# A minibinder against a DUF2383 domain-containing protein

The starting design is a 65-residue minibinder that lays two helices against a largely helical face of a DUF2383 domain-containing protein from a Planctomycetales bacterium. Every structure and binding outcome here is computed, and nothing has been measured.

Target: MDQNLPAALLRRIEELVDASYSGRDELYAAADQLTQEDHRQICQRLADQLANHATELQQLLLINEQVPVEPLDLYEIAERFFEIAKARDGEFGVLKTAEECEKVVRERLEEVIQEANEGDTHSLLERQRNDVVFGEQVLRSMRIASDGETAKLDE

Starting design: MIKRELEEFESNPFLVYRAVREIARETGDVRRALDVLGDAYERVLDDGPESDEDARDLVLSLLER

Backbone model:
Amino acid sequence: MDQNLPAALLRRIEELVDASYSGRDELYAAADQLTQEDHRQICQRLADQLANHATELQQLLLINEQVPVEPLDLYEIAERFFEIAKARDGEFGVLKTAEECEKVVRERLEEVIQEANEGDTHSLLERQRNDVVFGEQVLRSMRIASDGETAKLDE
Amino acid sequence: MIKRELEEFESNPFLVYRAVREIARETGDVRRALDVLGDAYERVLDDGPESDEDARDLVLSLLER
């Protein structure tokens, strides 16, 4: 892992740690609102992946002599938001909301990637971004299938 | 019916959620933020915010009542 990263980049990485923890909480909250076991397990795995991303970024911060980010516990707000999404639009709404949460994380990663010079840090961020893109695609497919009990005509 | 209402929405209810979460983070008042979230979300059904800045203003206005 890179050492002596610029202070501006380190602050952006701290923001990514917070965004990754928030995404973890949001995907756990989504899982709690889903009834299909495979959908629950997928959202839990995506949440675990974002937790792992936060850990990787914290290790990078530690090597650069930064104080670890201490996340605030805002899980109850995510839980309430997903309860509202479920009440309005069922599991389709939960999956759509989860997809939007991943999209926010991806956009934050893309912003920081533009600020990182080529190297190990840039490569780490690109891998994390690719993980999130894949998670978005999985959630999109689940959402489309949830809505599309009427949509698949080509069989 | 519920799906149709979502598709007709011009504002992003996610903007409201994001504003509520950030304000709760800044103030430390999660309970108050939870009370406001339902009211703010209902407002996006009719005439919701179109930016993070507008969403923040809406949430702050609800918190100050």

On binder helix 1, F14 rests against target F81, E100, C101 and V104. Binder Y17 lies over target I77, A78 and F81 and hydrogen-bonds to target E26, while binder R21 and R25 form salt bridges with target E26 and D18, respectively. On helix 2, binder V30, L34, L37 and Y41 follow the target helix from E76 to I84.

Mutations always refer to the binder, and each variant is compared with its parent, the best design up to that point.

## Helix 1 and the surface around target F81

Variant Y17->D + R21->F is classed by the prediction as strongly affinity-reducing. Aspartate replaces the ring with a negative charge near target E26, and phenylalanine cannot keep arginine's bonds to target S22 and E26. Either could hurt, but the variant has no reliable pose to inspect.

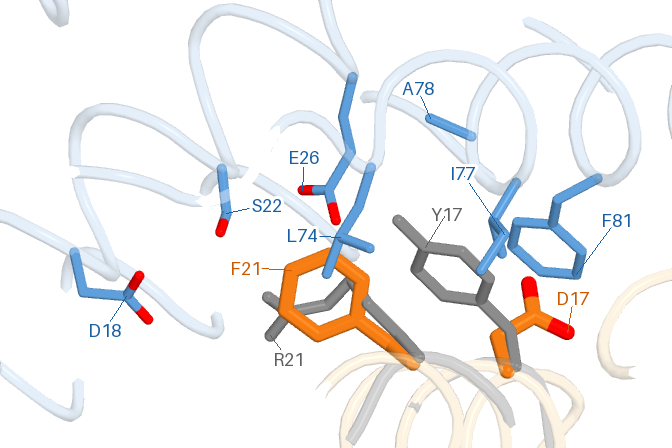
Y17->D + R21->F is overlaid on the parent's pose near target S22, E26 and F81, with old side chains gray, new ones orange and target residues blue. In every panel, a dashed line is a polar contact in that particular model; only those that persist from model to model count as bonds in the text.

Per the model, binding after K3->R + Y17->M moves downward, and the binder's placement is uncertain. Binder K3 has no steady contact in the parent, so suspicion falls on the methionine, which is hydrophobic but lacks tyrosine's ring and hydroxyl.

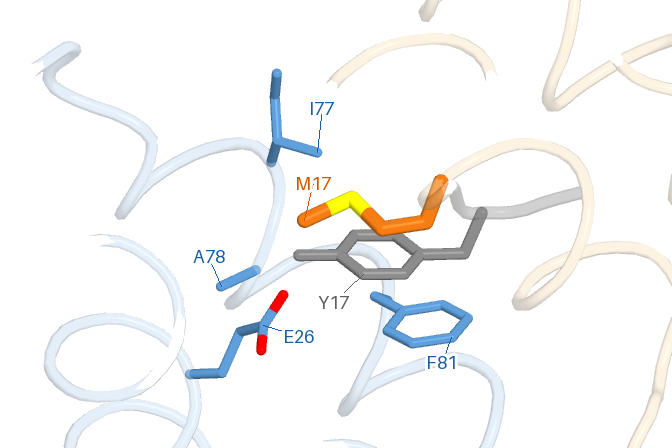
Y17->M is shown with target E26, I77, A78 and F81.

For Y17->K + R18->K + L37->Y, predicted binding is weaker than the parent's. Lysine at binder position 17 could in principle pair with target E26, but it gives up the aromatic packing. In the parent, R18 only grazes target V104 and L37 leans on target R80. Without a dependable pose, the three effects stay entangled.

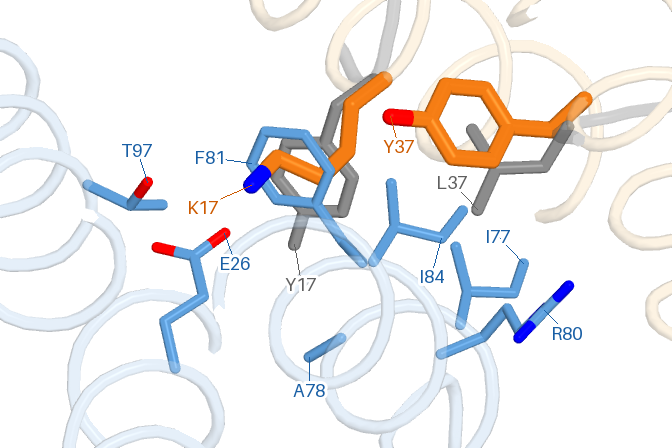
Y17->K + L37->Y is laid onto the parent's pose beside target E26, I77, R80 and F81.

When F14->L + R25->K is introduced, predicted binding improves, and this variant becomes the parent. Binder L14 keeps target F81, E100 and V104 but lets go of C101. Binder K25 preserves the salt bridge to target D18 and lies against L74 as well as L72. The pose shifts, bringing binder F9 onto target K96 and pairing binder E42 with target R88, though binder R18 now nears the like-charged target R108. The gain may come from this reseating, and neither mutation can be credited alone.

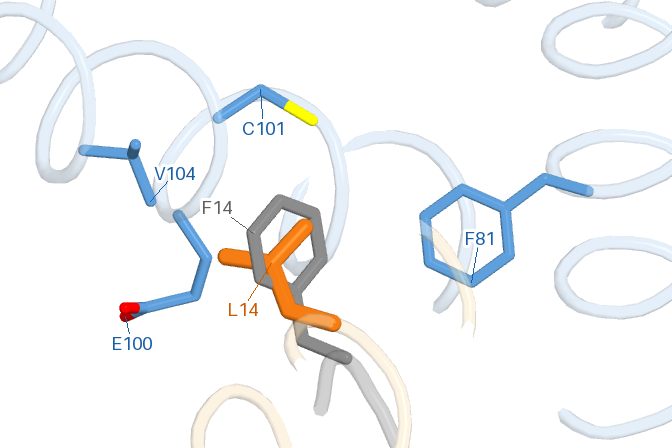
F14->L is shown with target F81, E100, C101 and V104.

Following L14->I + Y17->Q, the modelled complex is far less stable, with no trustworthy pose. Glutamine can hydrogen-bond but probably cannot cover target I77, A78 and F81 as a ring does. Isoleucine, branched close to the backbone, may also fit leucine's site poorly.

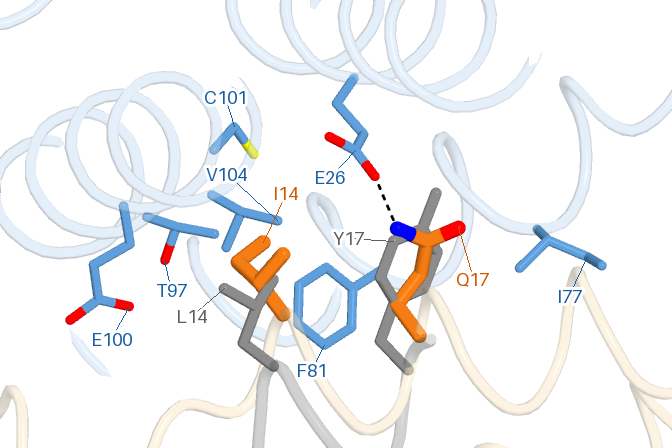
L14->I + Y17->Q appears among target E26, I77, F81, E100 and V104.

Variant E7->K + L14->H + V20->Y is predicted to be strongly affinity-reducing. Binder E7 has no steady partner, but histidine brings polarity next to target F81 and V104, and tyrosine adds bulk where valine meets target I77. Poor packing is a plausible cause, though no clear pose emerges to confirm it.

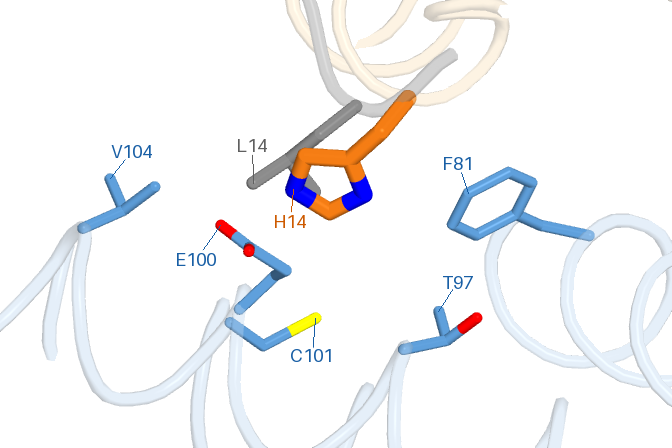
L14->H is drawn with target F81, T97, E100, C101 and V104.

Computed binding after E7->L + Y17->Q drops steeply, and the pose is again unresolved. Since binder E7 makes no lasting contact in the parent, the likelier cause is the loss of tyrosine's combined packing and hydrogen bond to target E26.

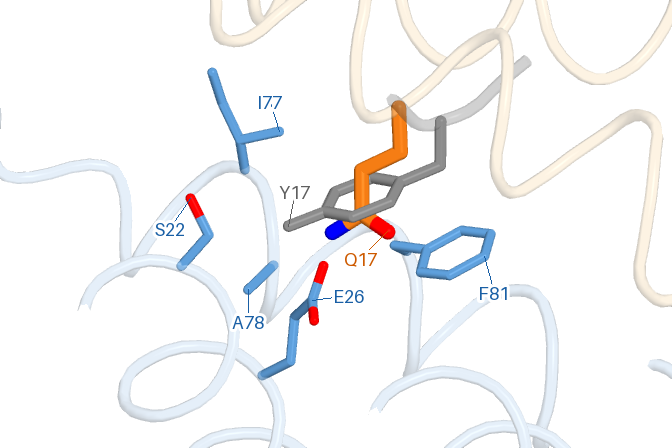
Y17->Q is shown near target S22, E26, I77, A78 and F81.

For Y17->E + Y41->R, expected binding is much weaker than the parent's. Both mutations trade a ring for a potentially repulsive charge: binder position 17 faces target E26, and binder Y41 rests on target F81, I84 and R88. Repulsion remains an inference, as the variant cannot be placed reliably.

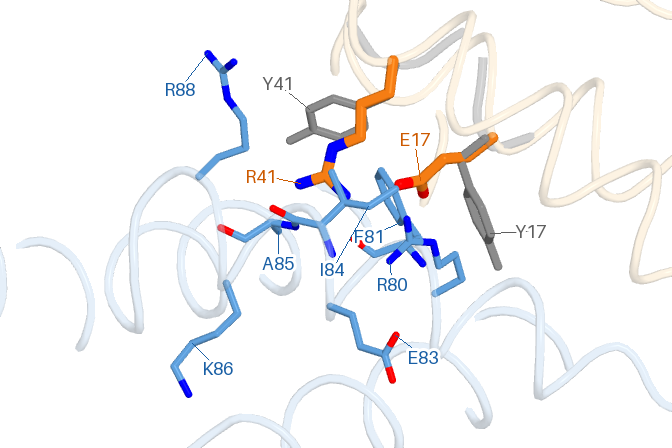
Y17->E + Y41->R is overlaid on the parent's pose, with target R80, F81, I84 and R88 drawn.

## The N-terminal loop and its junction with helix 1

When E10->P + P13->G is introduced, modelled binding improves, and both mutations are carried forward. Binder E10 brushes target K96 and E100, whereas P10 has no steady contact; binder position 13 grazes target F81 either way. Binder S11 gains a hydrogen bond to target E100, while binder F9 leaves target K96 and binder E42 loses its bridge to target R88. Moving the proline may reshape the turn, and removing an acid near target E100 may also help.

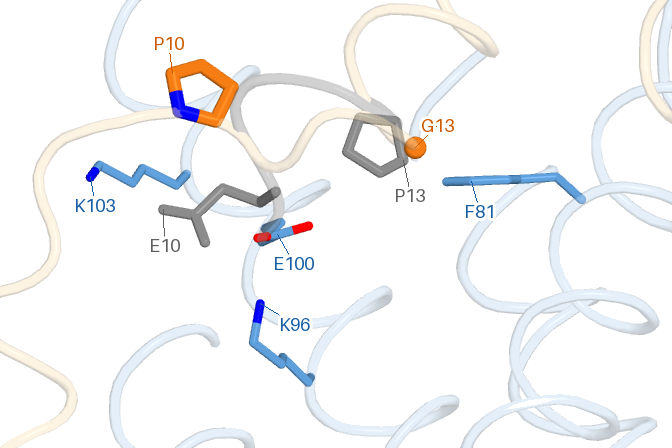
E10->P + P13->G is shown with target F81, K96, E100 and K103.

Following R4->I + I23->V, the predicted complex is less stable. Binder R4 lies against target F92 and forms a salt bridge with D147, while I4 merely skims target L153. Binder position 23 has no steady target contact in either form, yet binder L34 and L37 lose their packing against target R80 and F81, respectively. Both the missing charge pair and altered packing within the binder could contribute.

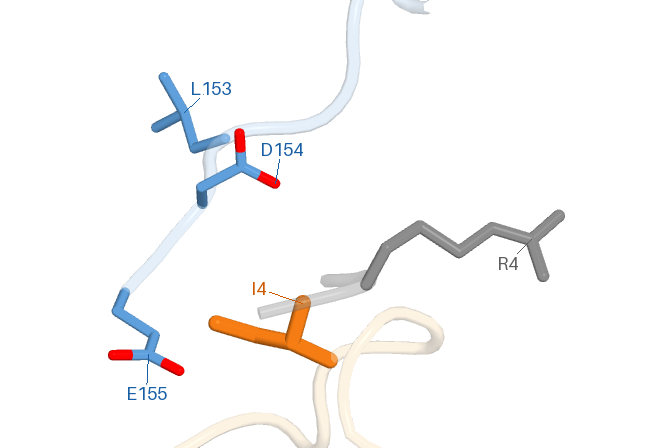
R4->I is shown near target L153, D154 and E155, with the parent laid onto the variant's pose.

## The target surface from L72 to R88

Variant R21->I + L45->Y is computed to be strongly affinity-reducing. Binder I21 touches target L74 and I77 but forfeits arginine's hydrogen bond to S22. Binder Y45 keeps leucine's packing against target R88 and adds a hydrogen bond. Other contacts appear, including a salt bridge from binder R31 to target E76, while binder S11 loses its bond to target E100. The new contacts apparently do not make up for the old.

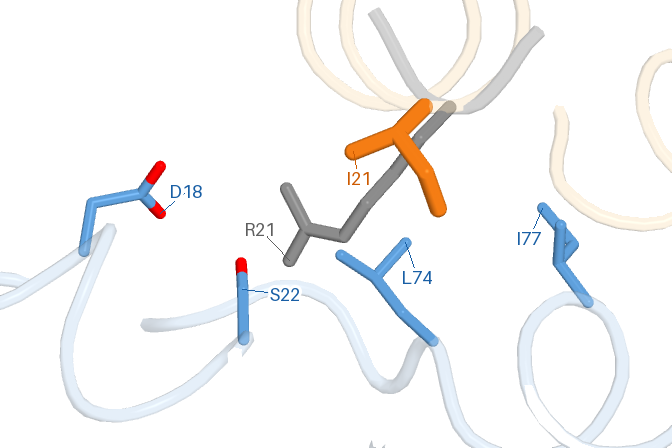
R21->I is drawn with target D18, S22, L74 and I77.

Per the model, binding after I2->R + A24->Y moves sharply downward. Binder position 2 stays without a steady partner. Where A24 only brushes target L72, L74 and I77, the tyrosine presses against them and hydrogen-bonds to the target D73 backbone. The pose shifts, and binder S11 and R21 lose their hydrogen bonds, suggesting that the ring pries the binder out of position.

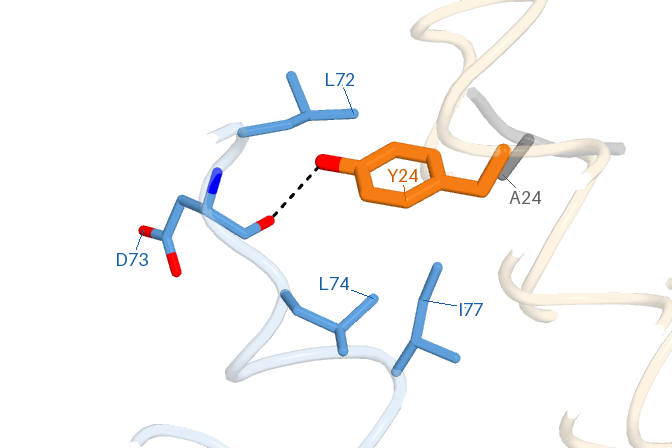
A24->Y is shown beside target L72, D73, L74 and I77.

For I2->L + L34->Y + L45->F, predicted binding is far weaker than the parent's. Binder Y34 keeps leucine's contacts with target E76, I77 and R80 and adds a backbone hydrogen bond to R80. Binder F45 still meets target R88, and binder position 2 remains unengaged. The added bulk may explain a shift in pose that breaks the hydrogen bonds of binder S11 and R21 and takes binder L37 off target F81.

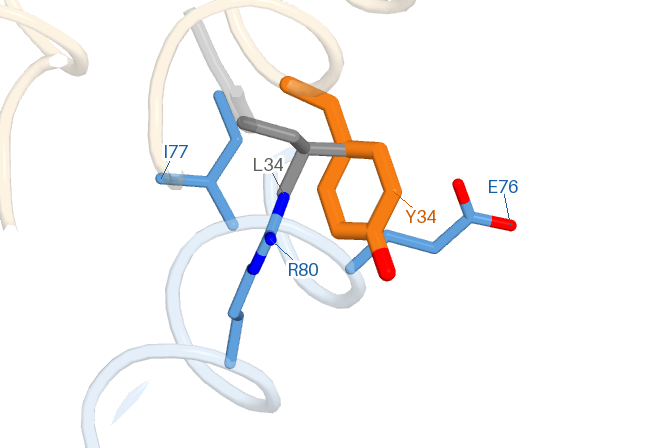
L34->Y appears with target E76, I77 and R80.

When A33->Q + Y41->L + L45->E is introduced, computed binding improves, giving a new parent. Binder L41 retains target F81 and I84 but releases R88, which binder E45 now only grazes. Binder Q33, like the alanine, scarcely reaches target I77. Farther away, binder R4 gains a backbone hydrogen bond to target R143 and packing against I144, and binder L6 settles on target E99, although binder L14 leaves target F81. A looser hold on target R88 may let the N-terminal loop seat better.

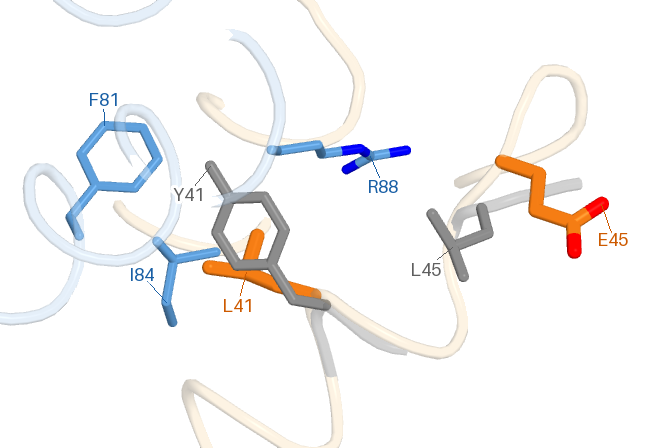
Y41->L + L45->E is shown with target F81, I84 and R88.

Following V30->K + L34->H, the modelled complex is less stable. Binder K30 forms a salt bridge with target D73, hydrogen-bonds to its backbone and touches L74, while binder H34 keeps target E76 and R80. Both positions, however, lose target I77. The pose shifts and the new contacts of binder R4 and L6 disappear, so hydrophobic cover on target I77 seems worth more than the added charge pair.

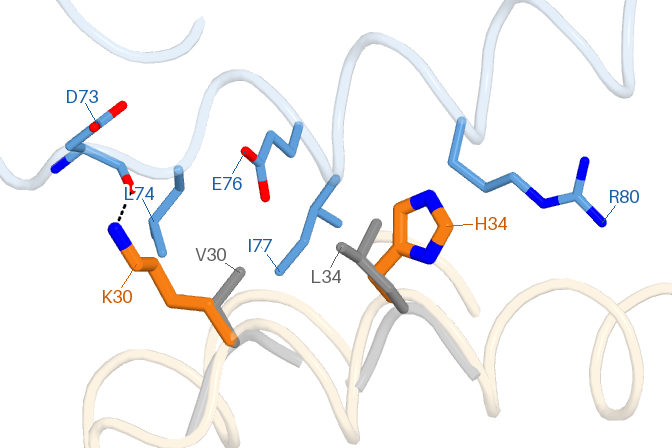
V30->K + L34->H is drawn among target D73, L74, E76, I77 and R80.

Variant I2->S + L41->Y is predicted to be affinity-reducing. The restored tyrosine regains target R88, now with a backbone hydrogen bond, and binder L14 returns to target F81. Meanwhile, binder R4 loses target R143 and I144, and binder L6 loses target E99. This fits a trade-off between the two ends of the interface, though I2->S may contribute despite having no steady contact.

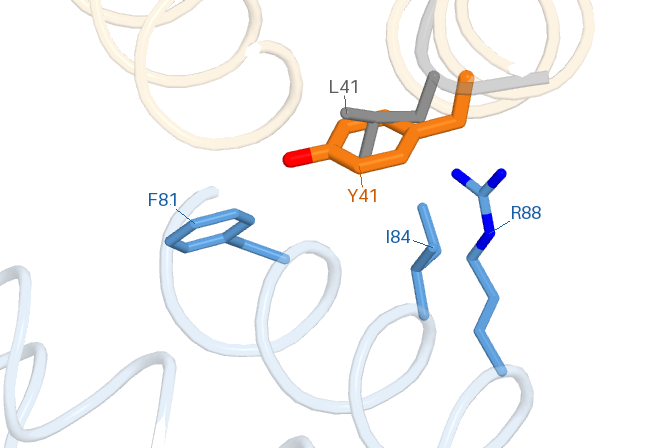
L41->Y is shown beside target F81, I84 and R88.

## The N-terminus and the target surface from R140 to D147

Modelled binding after I2->S + K3->V + E7->S moves downward. Binder K3 rests on target R140, whereas V3 only skims target D147. Binder S7 grazes target D89, and binder S2 has no steady partner. Binder R4 exchanges target R143 and I144 for D147, binder L6 leaves target E99, and binder F9 picks up target F81 and A85. The loop appears to adopt a less favorable arrangement.

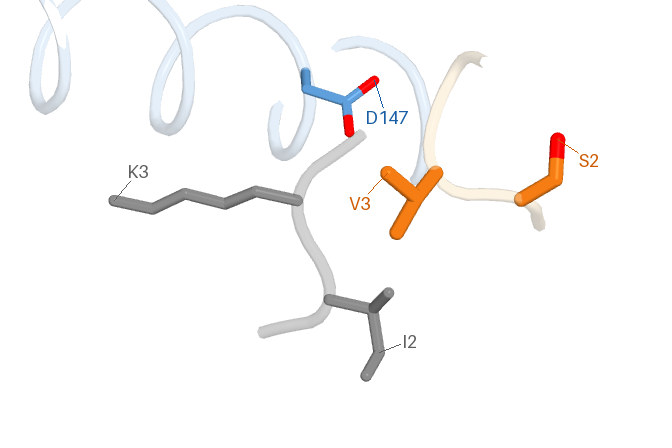
I2->S + K3->V is shown near target D147, with the parent laid onto the variant's pose.

## The whole interface

The best design is the A33->Q + Y41->L + L45->E variant, which also inherits F14->L + R25->K and E10->P + P13->G. Its predicted binding is far better than that of the starting design, and its interface is modelled with confidence.

Final design: MIKRELEEFPSNGLLVYRAVREIAKETGDVRRQLDVLGDALERVEDDGPESDEDARDLVLSLLER

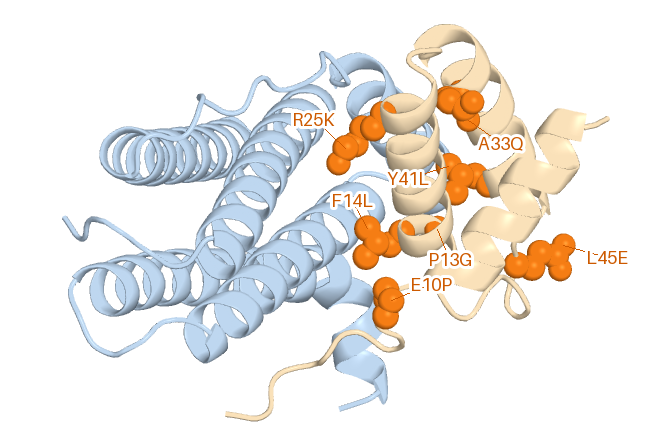
The final complex is shown with the target pale blue, the binder pale orange and side chains that differ from the start as orange spheres.

The predictions favor a tyrosine at binder position 17, covering target I77, A78 and F81 while hydrogen-bonding to E26. Every variant that replaces it loses a reliable pose, although none changes it alone. Around it, they favor aliphatic side chains of modest size: binder V20, V30 and L34 on target I77, binder L37 on target R80 and F81, binder L41 on target F81 and I84, and binder L14 against target E100.

At the polar edge, the favored arrangement has long, basic side chains, with binder R21 and K25 pairing with target D18 and the arginine also bonding to target S22. The N-terminal loop extends the interface. Binder S11 hydrogen-bonds to target E100, the hydrophobic binder L6 and F9 lie along the target helix from K96 to E107, and the charged binder K3, R4 and E5 engage the patch formed by target R140, R143 and I144.

With the caution that all mutations come in groups, the predictions argue against aromatic bulk at binder positions 20, 24 and 34, hydrophobic replacements for binder R4 or R21, and polar residues at binder positions 30 and 34. They also tend to disfavor a new local contact when it comes at the cost of the loop's hold on target E100 or R143.